Interviewer: The target is the putative transcriptional regulatory protein pdtaR from a Methylibium species, possibly just one domain of it: MTAYVVAGLAPERIKPVLDVALARFQHEEALRRELADARTQLSDRKLIDRAKGLLMSRQQLSEDEAYARLRKTAMDRGLRVAEVAQRLIDVADMLG

The starting nanobody, numbered sequentially, is: QVQLVESGGGLVQAGGSLRLSCTASGYIGDLDDTAWYRQAPGKERELVAAIILGELILYADSVKGRFTISRDNTKNTVSLQMDSLKPEDTAVYYCNARRYRRGSGRYEDFWGQGTQVTVSS

Predicted starting complex, target first:
Amino acid sequence: MTAYVVAGLAPERIKPVLDVALARFQHEEALRRELADARTQLSDRKLIDRAKGLLMSRQQLSEDEAYARLRKTAMDRGLRVAEVAQRLIDVADMLG
Amino acid sequence: QVQLVESGGGLVQAGGSLRLSCTASGYIGDLDDTAWYRQAPGKERELVAAIILGELILYADSVKGRFTISRDNTKNTVSLQMDSLKPEDTAVYYCNARRYRRGSGRYEDFWGQGTQVTVSS
Repeated sequence: MTAYVVAGLAPERIKPVLDVALARFQHEEALRRELADARTQLSDRKLIDRAKGLLMSRQQLSEDEAYARLRKTAMDRGLRVAEVAQRLIDVADMLG
Repeated sequence: QVQLVESGGGLVQAGGSLRLSCTASGYIGDLDDTAWYRQAPGKERELVAAIILGELILYADSVKGRFTISRDNTKNTVSLQMDSLKPEDTAVYYCNARRYRRGSGRYEDFWGQGTQVTVSS
């Protein structure tokens, strides 16, 4: 929320108030961006952990081997590791 | 549009082997996932094996160690080698392929007409 000072004041008294309001707005935007990034990283980690588990159980890979397989697939296809993980989970959910 | 045509089905004795083949119209390398499903009489269609993003392979527990899925981009085919066949493997086998549409966030599915596999006792 940006603070405002309304008409009738000399410019030299208005500018410092506007500068503080702008700095506060910019700080709030940076914090929002950081929070969104952290939420995305957490969500990605959960997907990757599930996909590793599927590879470990169904192909009897170690955790390191499972992650290496996901990373290689992501690199070969130009995808994020979390995207590869999600696609694996989607197909594995069809196994029954 | 991708069309899938299965071949290689038939009658085989228990313990025998059979190789299914699925030929795609168009370049199979453009498809994100390829898979084999099967449907036995009176049962729902089930996933048997899949190749995900051309590299990650999954098998149903019931066929693990006996079936091998593979893809040949040169021949534009997906194959299912079936060894140590059991009467329980009797079903219509369907080739499936998927293409992910990034703009829509949805998979486009393509299915073959199916090929019958019958395993006698």

Designer: All structures and effects here come from computational prediction, not measurement.

Interviewer: What do E55N, L58V and R98M do in the first trial?

Designer: Together they are expected to reduce affinity sharply. In the starting CDR2, E55 forms a salt bridge with target K72, and L58 lies against target R58, L88, A92 and L95. CDR3's R98 touches target M94. The variant cannot be placed reliably, so no single mutation can be blamed.

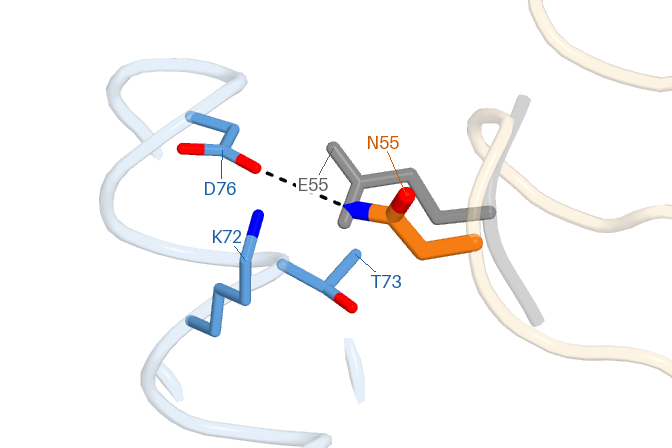
E55N beside target K72, T73 and D76, with the old side chain gray, the new one orange and target residues blue. In every panel, a dashed line is a polar contact in that particular model; the text goes by what most predictions agree on, which may be fewer bonds.

Interviewer: And I52L, L56R and Y100G?

Designer: This set is also expected to reduce affinity greatly, and its binding position is uncertain. Binder I52 and L56 both rest on target L88, and Y100 on target R87. Arginine at 56 may suit that greasy surface poorly, while glycine removes Y100's ring altogether.

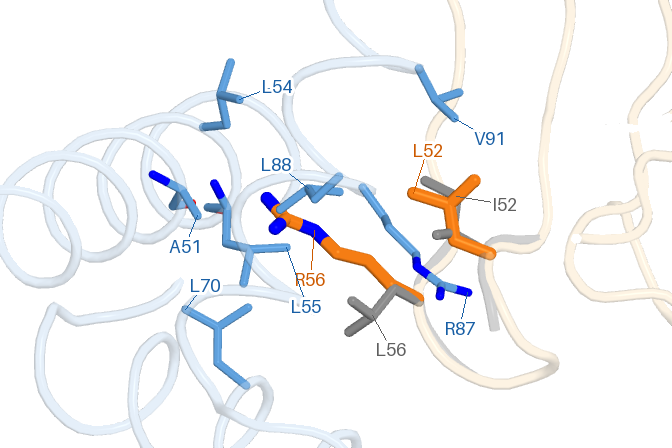
L56R and I52L, laid onto the earlier pose, near target L55, L70, R87, L88 and V91.

Interviewer: What about L56T alone?

Designer: It is expected to reduce affinity. Leucine reaches target R69, T73 and L88, but threonine keeps only L88, and binder I52 and E55 lose some packing too. A short, polar side chain probably underfills this site.

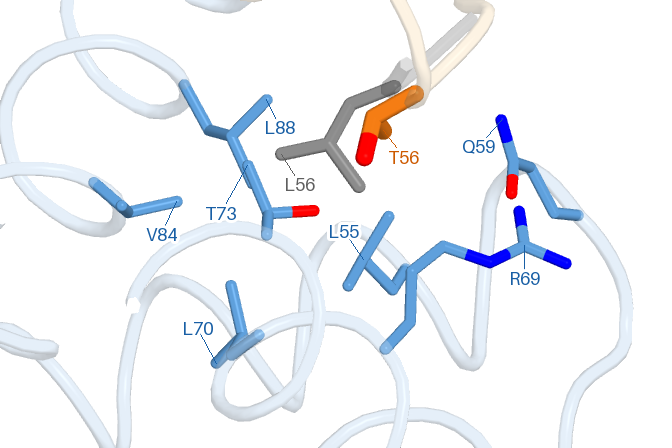
L56T among target L55, R69, T73 and L88.

Interviewer: How do Y59H, R98W and Y100W fare?

Designer: They are expected to reduce affinity severely. CDR2's Y59 only grazes the target, while R98 and Y100 meet target M94 and R87. Two tryptophans might crowd CDR3, but without a dependable model of the complex that is a guess.

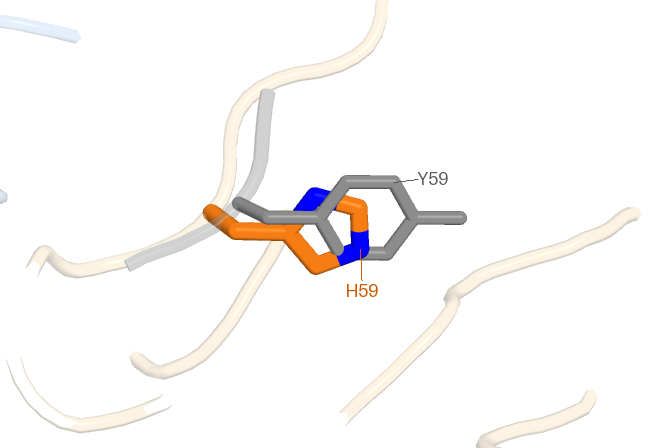
Y59H, with no target residue close enough to draw.

Interviewer: What happens with D32E, L58F and Y100R?

Designer: Affinity is expected to fall. CDR1's D32 pairs with target R77 and R87, and glutamate keeps its charge but changes its reach. Phenylalanine adds bulk beside target L88 and A92, and arginine replaces the ring on R87. No trustworthy pose emerges to separate these effects.

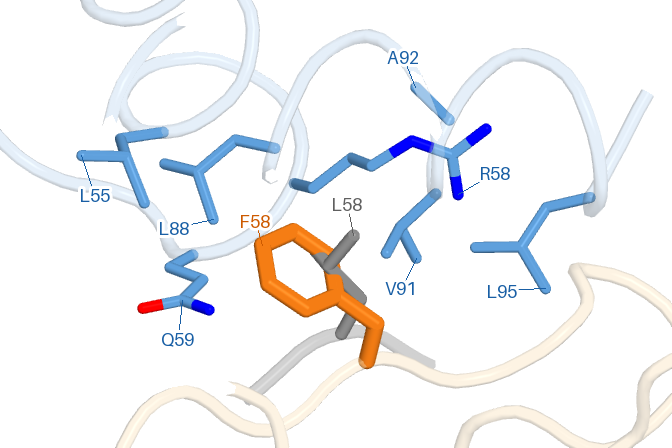
L58F near target R58, L88, A92 and L95.

Interviewer: And G54R, R98Y and R102K?

Designer: A large reduction in affinity is expected. Binder G54 sits just beside target R77, so arginine could bring like charges together. Tyrosine alters the contact with target M94, and lysine shortens the side chain paired with target E83. The variant's placement is too uncertain to confirm any cause.

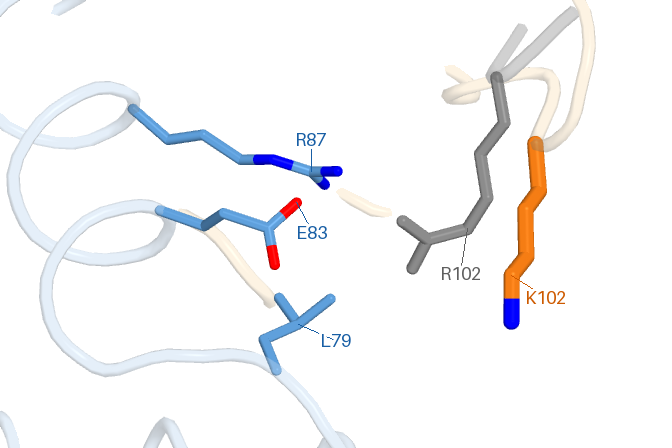
R102K, laid onto the earlier pose, near target L79, E83 and R87.

Interviewer: What does G105R do in CDR3?

Designer: It is expected to enhance affinity. Glycine makes no lasting contact, whereas arginine lies along target Q86 and forms a salt bridge with target D90. Reaching that acid with a long, positive side chain probably explains the gain. This variant becomes the baseline.

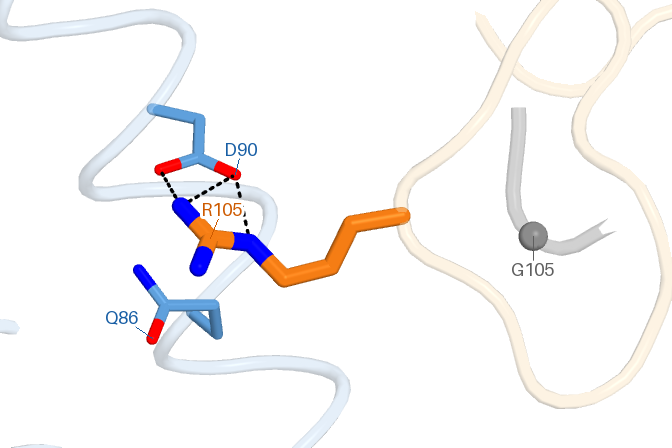
G105R near target Q86 and D90, with the old binder laid onto the new pose.

Interviewer: How does E55W compare with that baseline?

Designer: It is expected to reduce affinity strongly. Tryptophan leans on target R69 and T73 and still hydrogen-bonds to T73, but gives up the salt bridge to target K72. Binder L56 also loses its hold on R69 and T73, suggesting that the large ring displaces its neighbor.

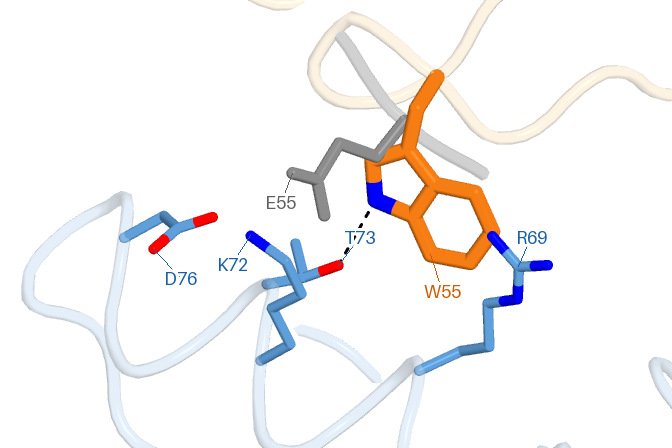
E55W beside target R69, K72, T73 and D76.

Interviewer: What about R106D?

Designer: Affinity is expected to stay about the same. Neither residue engages the target steadily at this CDR3 position, which may be why reversing the charge matters little here. The baseline keeps R106.

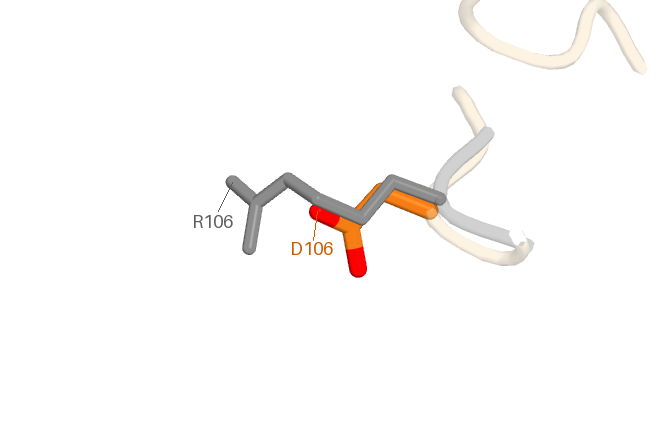
R106D, with no target residue near enough to show.

Interviewer: What comes of I52V, L56F and S104I?

Designer: The combination is expected to enhance affinity, and all three are carried forward. F56 keeps leucine's contacts with target L55, R69 and T73 and adds L70, V84 and L88, apparently filling the hydrophobic site better. The smaller V52 retains only target V91, and CDR3's I104 makes no stable contact. The gain comes despite lost salt bridges from binder E55 and D61. F56 is the likeliest contributor, though this trial doesn't isolate it.

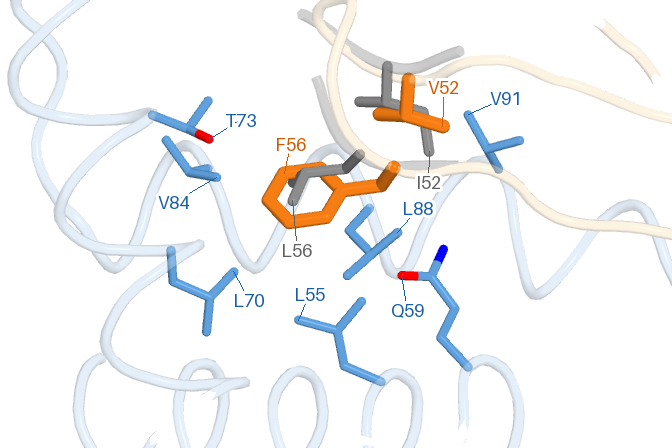
L56F and I52V among target L55, L70, T73, V84, L88 and V91.

Interviewer: And L31R, Y100R and R101G?

Designer: These are expected to enhance affinity and together form the new baseline. In CDR1, L31 merely brushes target R77, whereas R31 lies against it and hydrogen-bonds to its backbone. R100 trades packing on target R87 for a salt bridge with target E83, and position 101 stays clear of the target. CDR1's other contacts shift as well: D30 meets R77, and D33 replaces D32 as R87's partner. Y100R also appears in an earlier set with lower predicted affinity, so its company seems to matter.

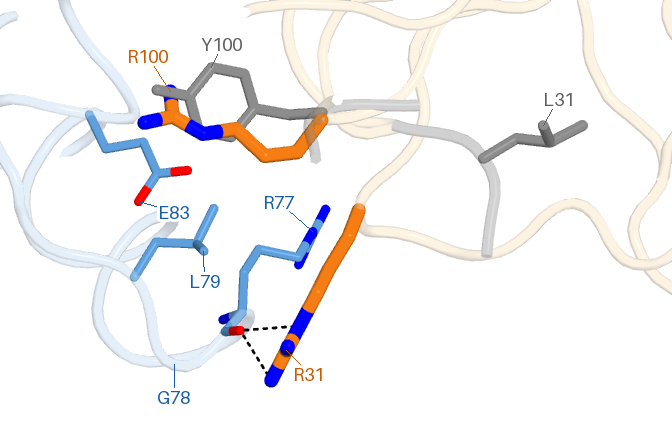
L31R and Y100R near target R77, G78, L79 and E83, with the old binder laid onto the new pose.

Interviewer: What do R31N, V52M and Y59H do?

Designer: They are expected to reduce affinity substantially. N31 still touches target R77 but loses the hydrogen bond to its backbone. M52 meets target R87, L88 and V91, as V52 does in this baseline, and H59 gains a backbone hydrogen bond with target R58. Binder R106, which now pairs with target D90, yields that role to R105. Methionine may be too large, but the contacts don't fully explain the drop.

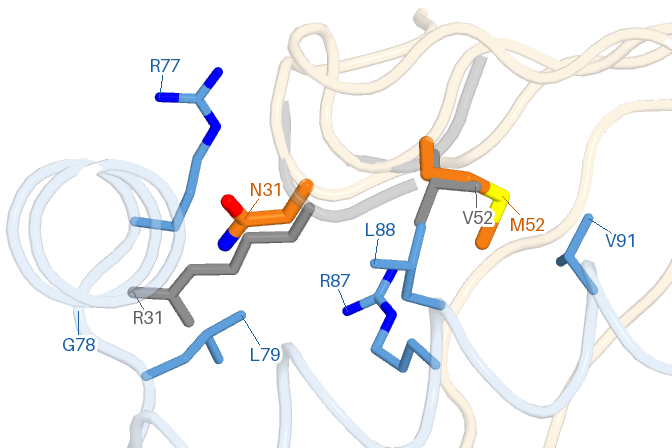
V52M and R31N near target R77, R87, L88 and V91.

Interviewer: How about G54D, Y59N and R100L?

Designer: Little change in affinity is expected, so the baseline stays. D54 and N59 gain backbone hydrogen bonds with target R77 and R58 respectively, while L100 forfeits the salt bridge to target E83. Gains and losses may cancel. Binder R105 again takes over target D90 from R106.

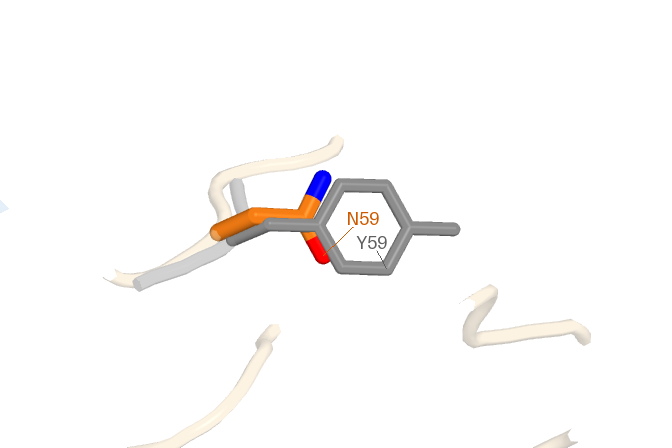
Y59N, with no target residue within drawing range.

Interviewer: What is the effect of L53R?

Designer: It is expected to reduce affinity by a wide margin. This CDR2 leucine nestles among target T73, L79, V84 and R87. Arginine keeps the backbone hydrogen bond to target R77 but leaves T73, L79 and V84 to lie against R77 and R87, both positive. Binder D30 and R31 lose hydrogen bonds to R77 too. The site seems to need a nonpolar occupant.

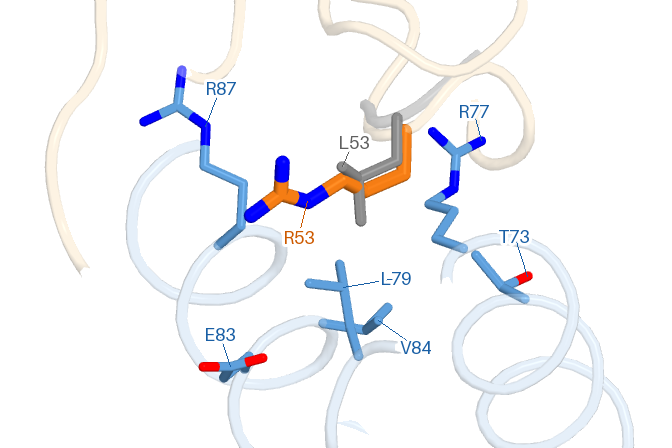
L53R among target T73, R77, L79, V84 and R87.

Interviewer: And V52A, F56V and L58Q?

Designer: Affinity is expected to drop steeply, and the variant has no reliable docking position. All three baseline residues touch target L88. Shrinking two and making the third polar plausibly strips away much of the hydrophobic contact.

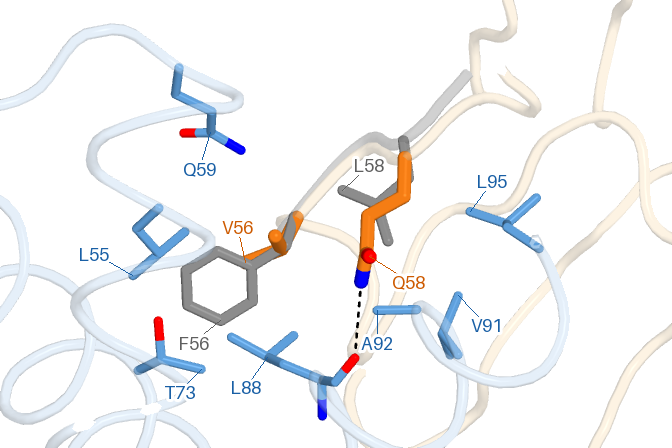
L58Q and F56V near target L55, T73, L88, V91 and A92.

Interviewer: What follows from R31M, R100E and Y107T?

Designer: They are expected to reduce affinity. M31 hardly reaches target R77, and binder D30 lets go of it as well. E100 finds a salt bridge with target R87 in place of arginine's with E83. In CDR3, Y107 rests on target R87 and hydrogen-bonds to D90, while threonine does neither. The new charge pair apparently doesn't offset the losses.

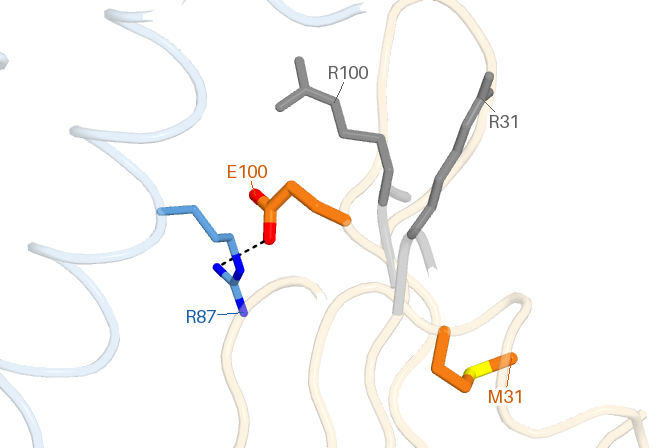
R31M and R100E with target R87, the old binder laid onto the new pose.

Interviewer: What about F56N by itself?

Designer: That mutation is expected to reduce affinity. Asparagine still touches target R69 and L88 and hydrogen-bonds to T73, but loses L55, L70 and V84. As with threonine, a small polar group seems a poor substitute for hydrophobic bulk.

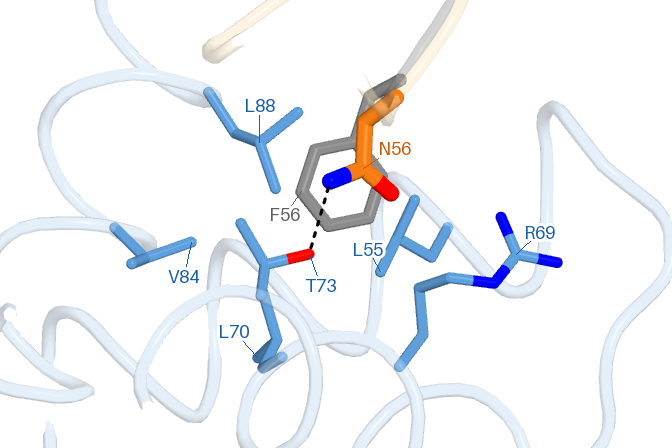
F56N among target L55, R69, L70, T73, V84 and L88.

Interviewer: And V52F, R98P and R106I?

Designer: A major reduction in affinity is expected. Phenylalanine may overfill valine's place against target R87, L88 and V91. Proline could bend CDR3 at a position that scarcely meets the target, and isoleucine cannot keep R106's salt bridge to target D90. With no credible pose, these remain possibilities.

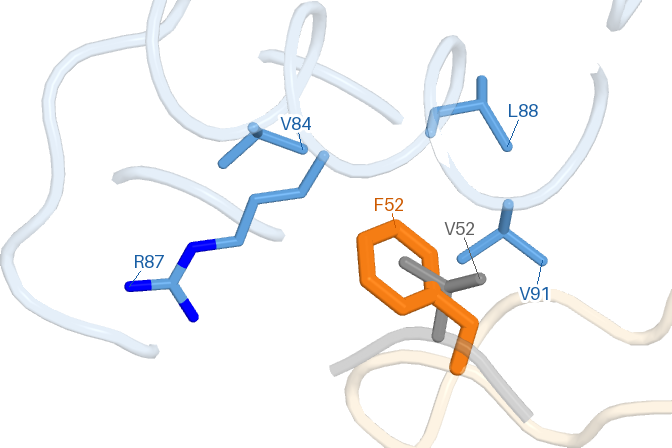
V52F near target V84, R87, L88 and V91.

Interviewer: Which design comes out best overall?

Designer: The one carrying L31R, I52V, L56F, Y100R, R101G, S104I and G105R. It is expected to enhance affinity greatly over the start, and its interface is predicted with confidence. Its sequence is: QVQLVESGGGLVQAGGSLRLSCTASGYIGDRDDTAWYRQAPGKERELVAAIVLGEFILYADSVKGRFTISRDNTKNTVSLQMDSLKPEDTAVYYCNARRRGRGIRRYEDFWGQGTQVTVSS

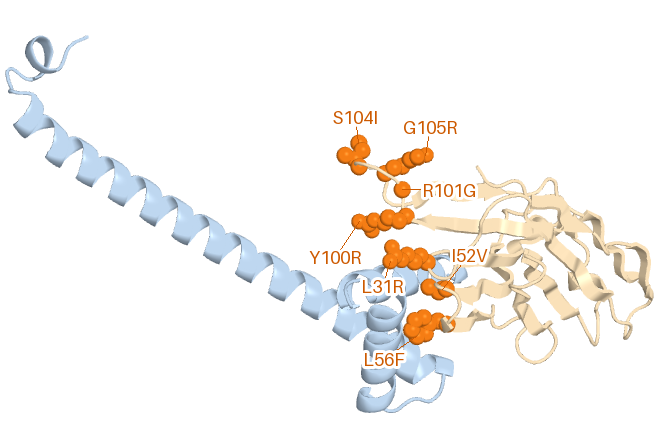
The whole final complex, with the target pale blue, the binder pale orange and side chains that differ from the start as orange spheres.

Interviewer: So what does this target want from a binder?

Designer: The predictions favor a hydrophobic CDR2 against the target's helices. That means a large nonpolar residue at 56, best phenylalanine among those tried, covering target L55, L70, V84 and L88, and leucine at 53 against target L79 and V84. Compact V52 and L58 cover target L88 and V91, and framework L47 extends the patch to target M94 and L95.

Around that core, they favor complementary polar groups. Binder D30 and R31 hydrogen-bond with target R77, and binder D33 and E55 pair with target R87 and R69. CDR3 supplies R100 for target E83, plus Y107 and an arginine for target D90. That arginine is R106 in the final model and R105 in some others, so the charge may matter more than its exact position.

The predictions argue against arginine at 53, tryptophan at 55 and small polar residues at 56, each tested alone. Larger residues at 52 and substitutions at 58 or 98 also look unfavorable, though that evidence comes only from combined mutations.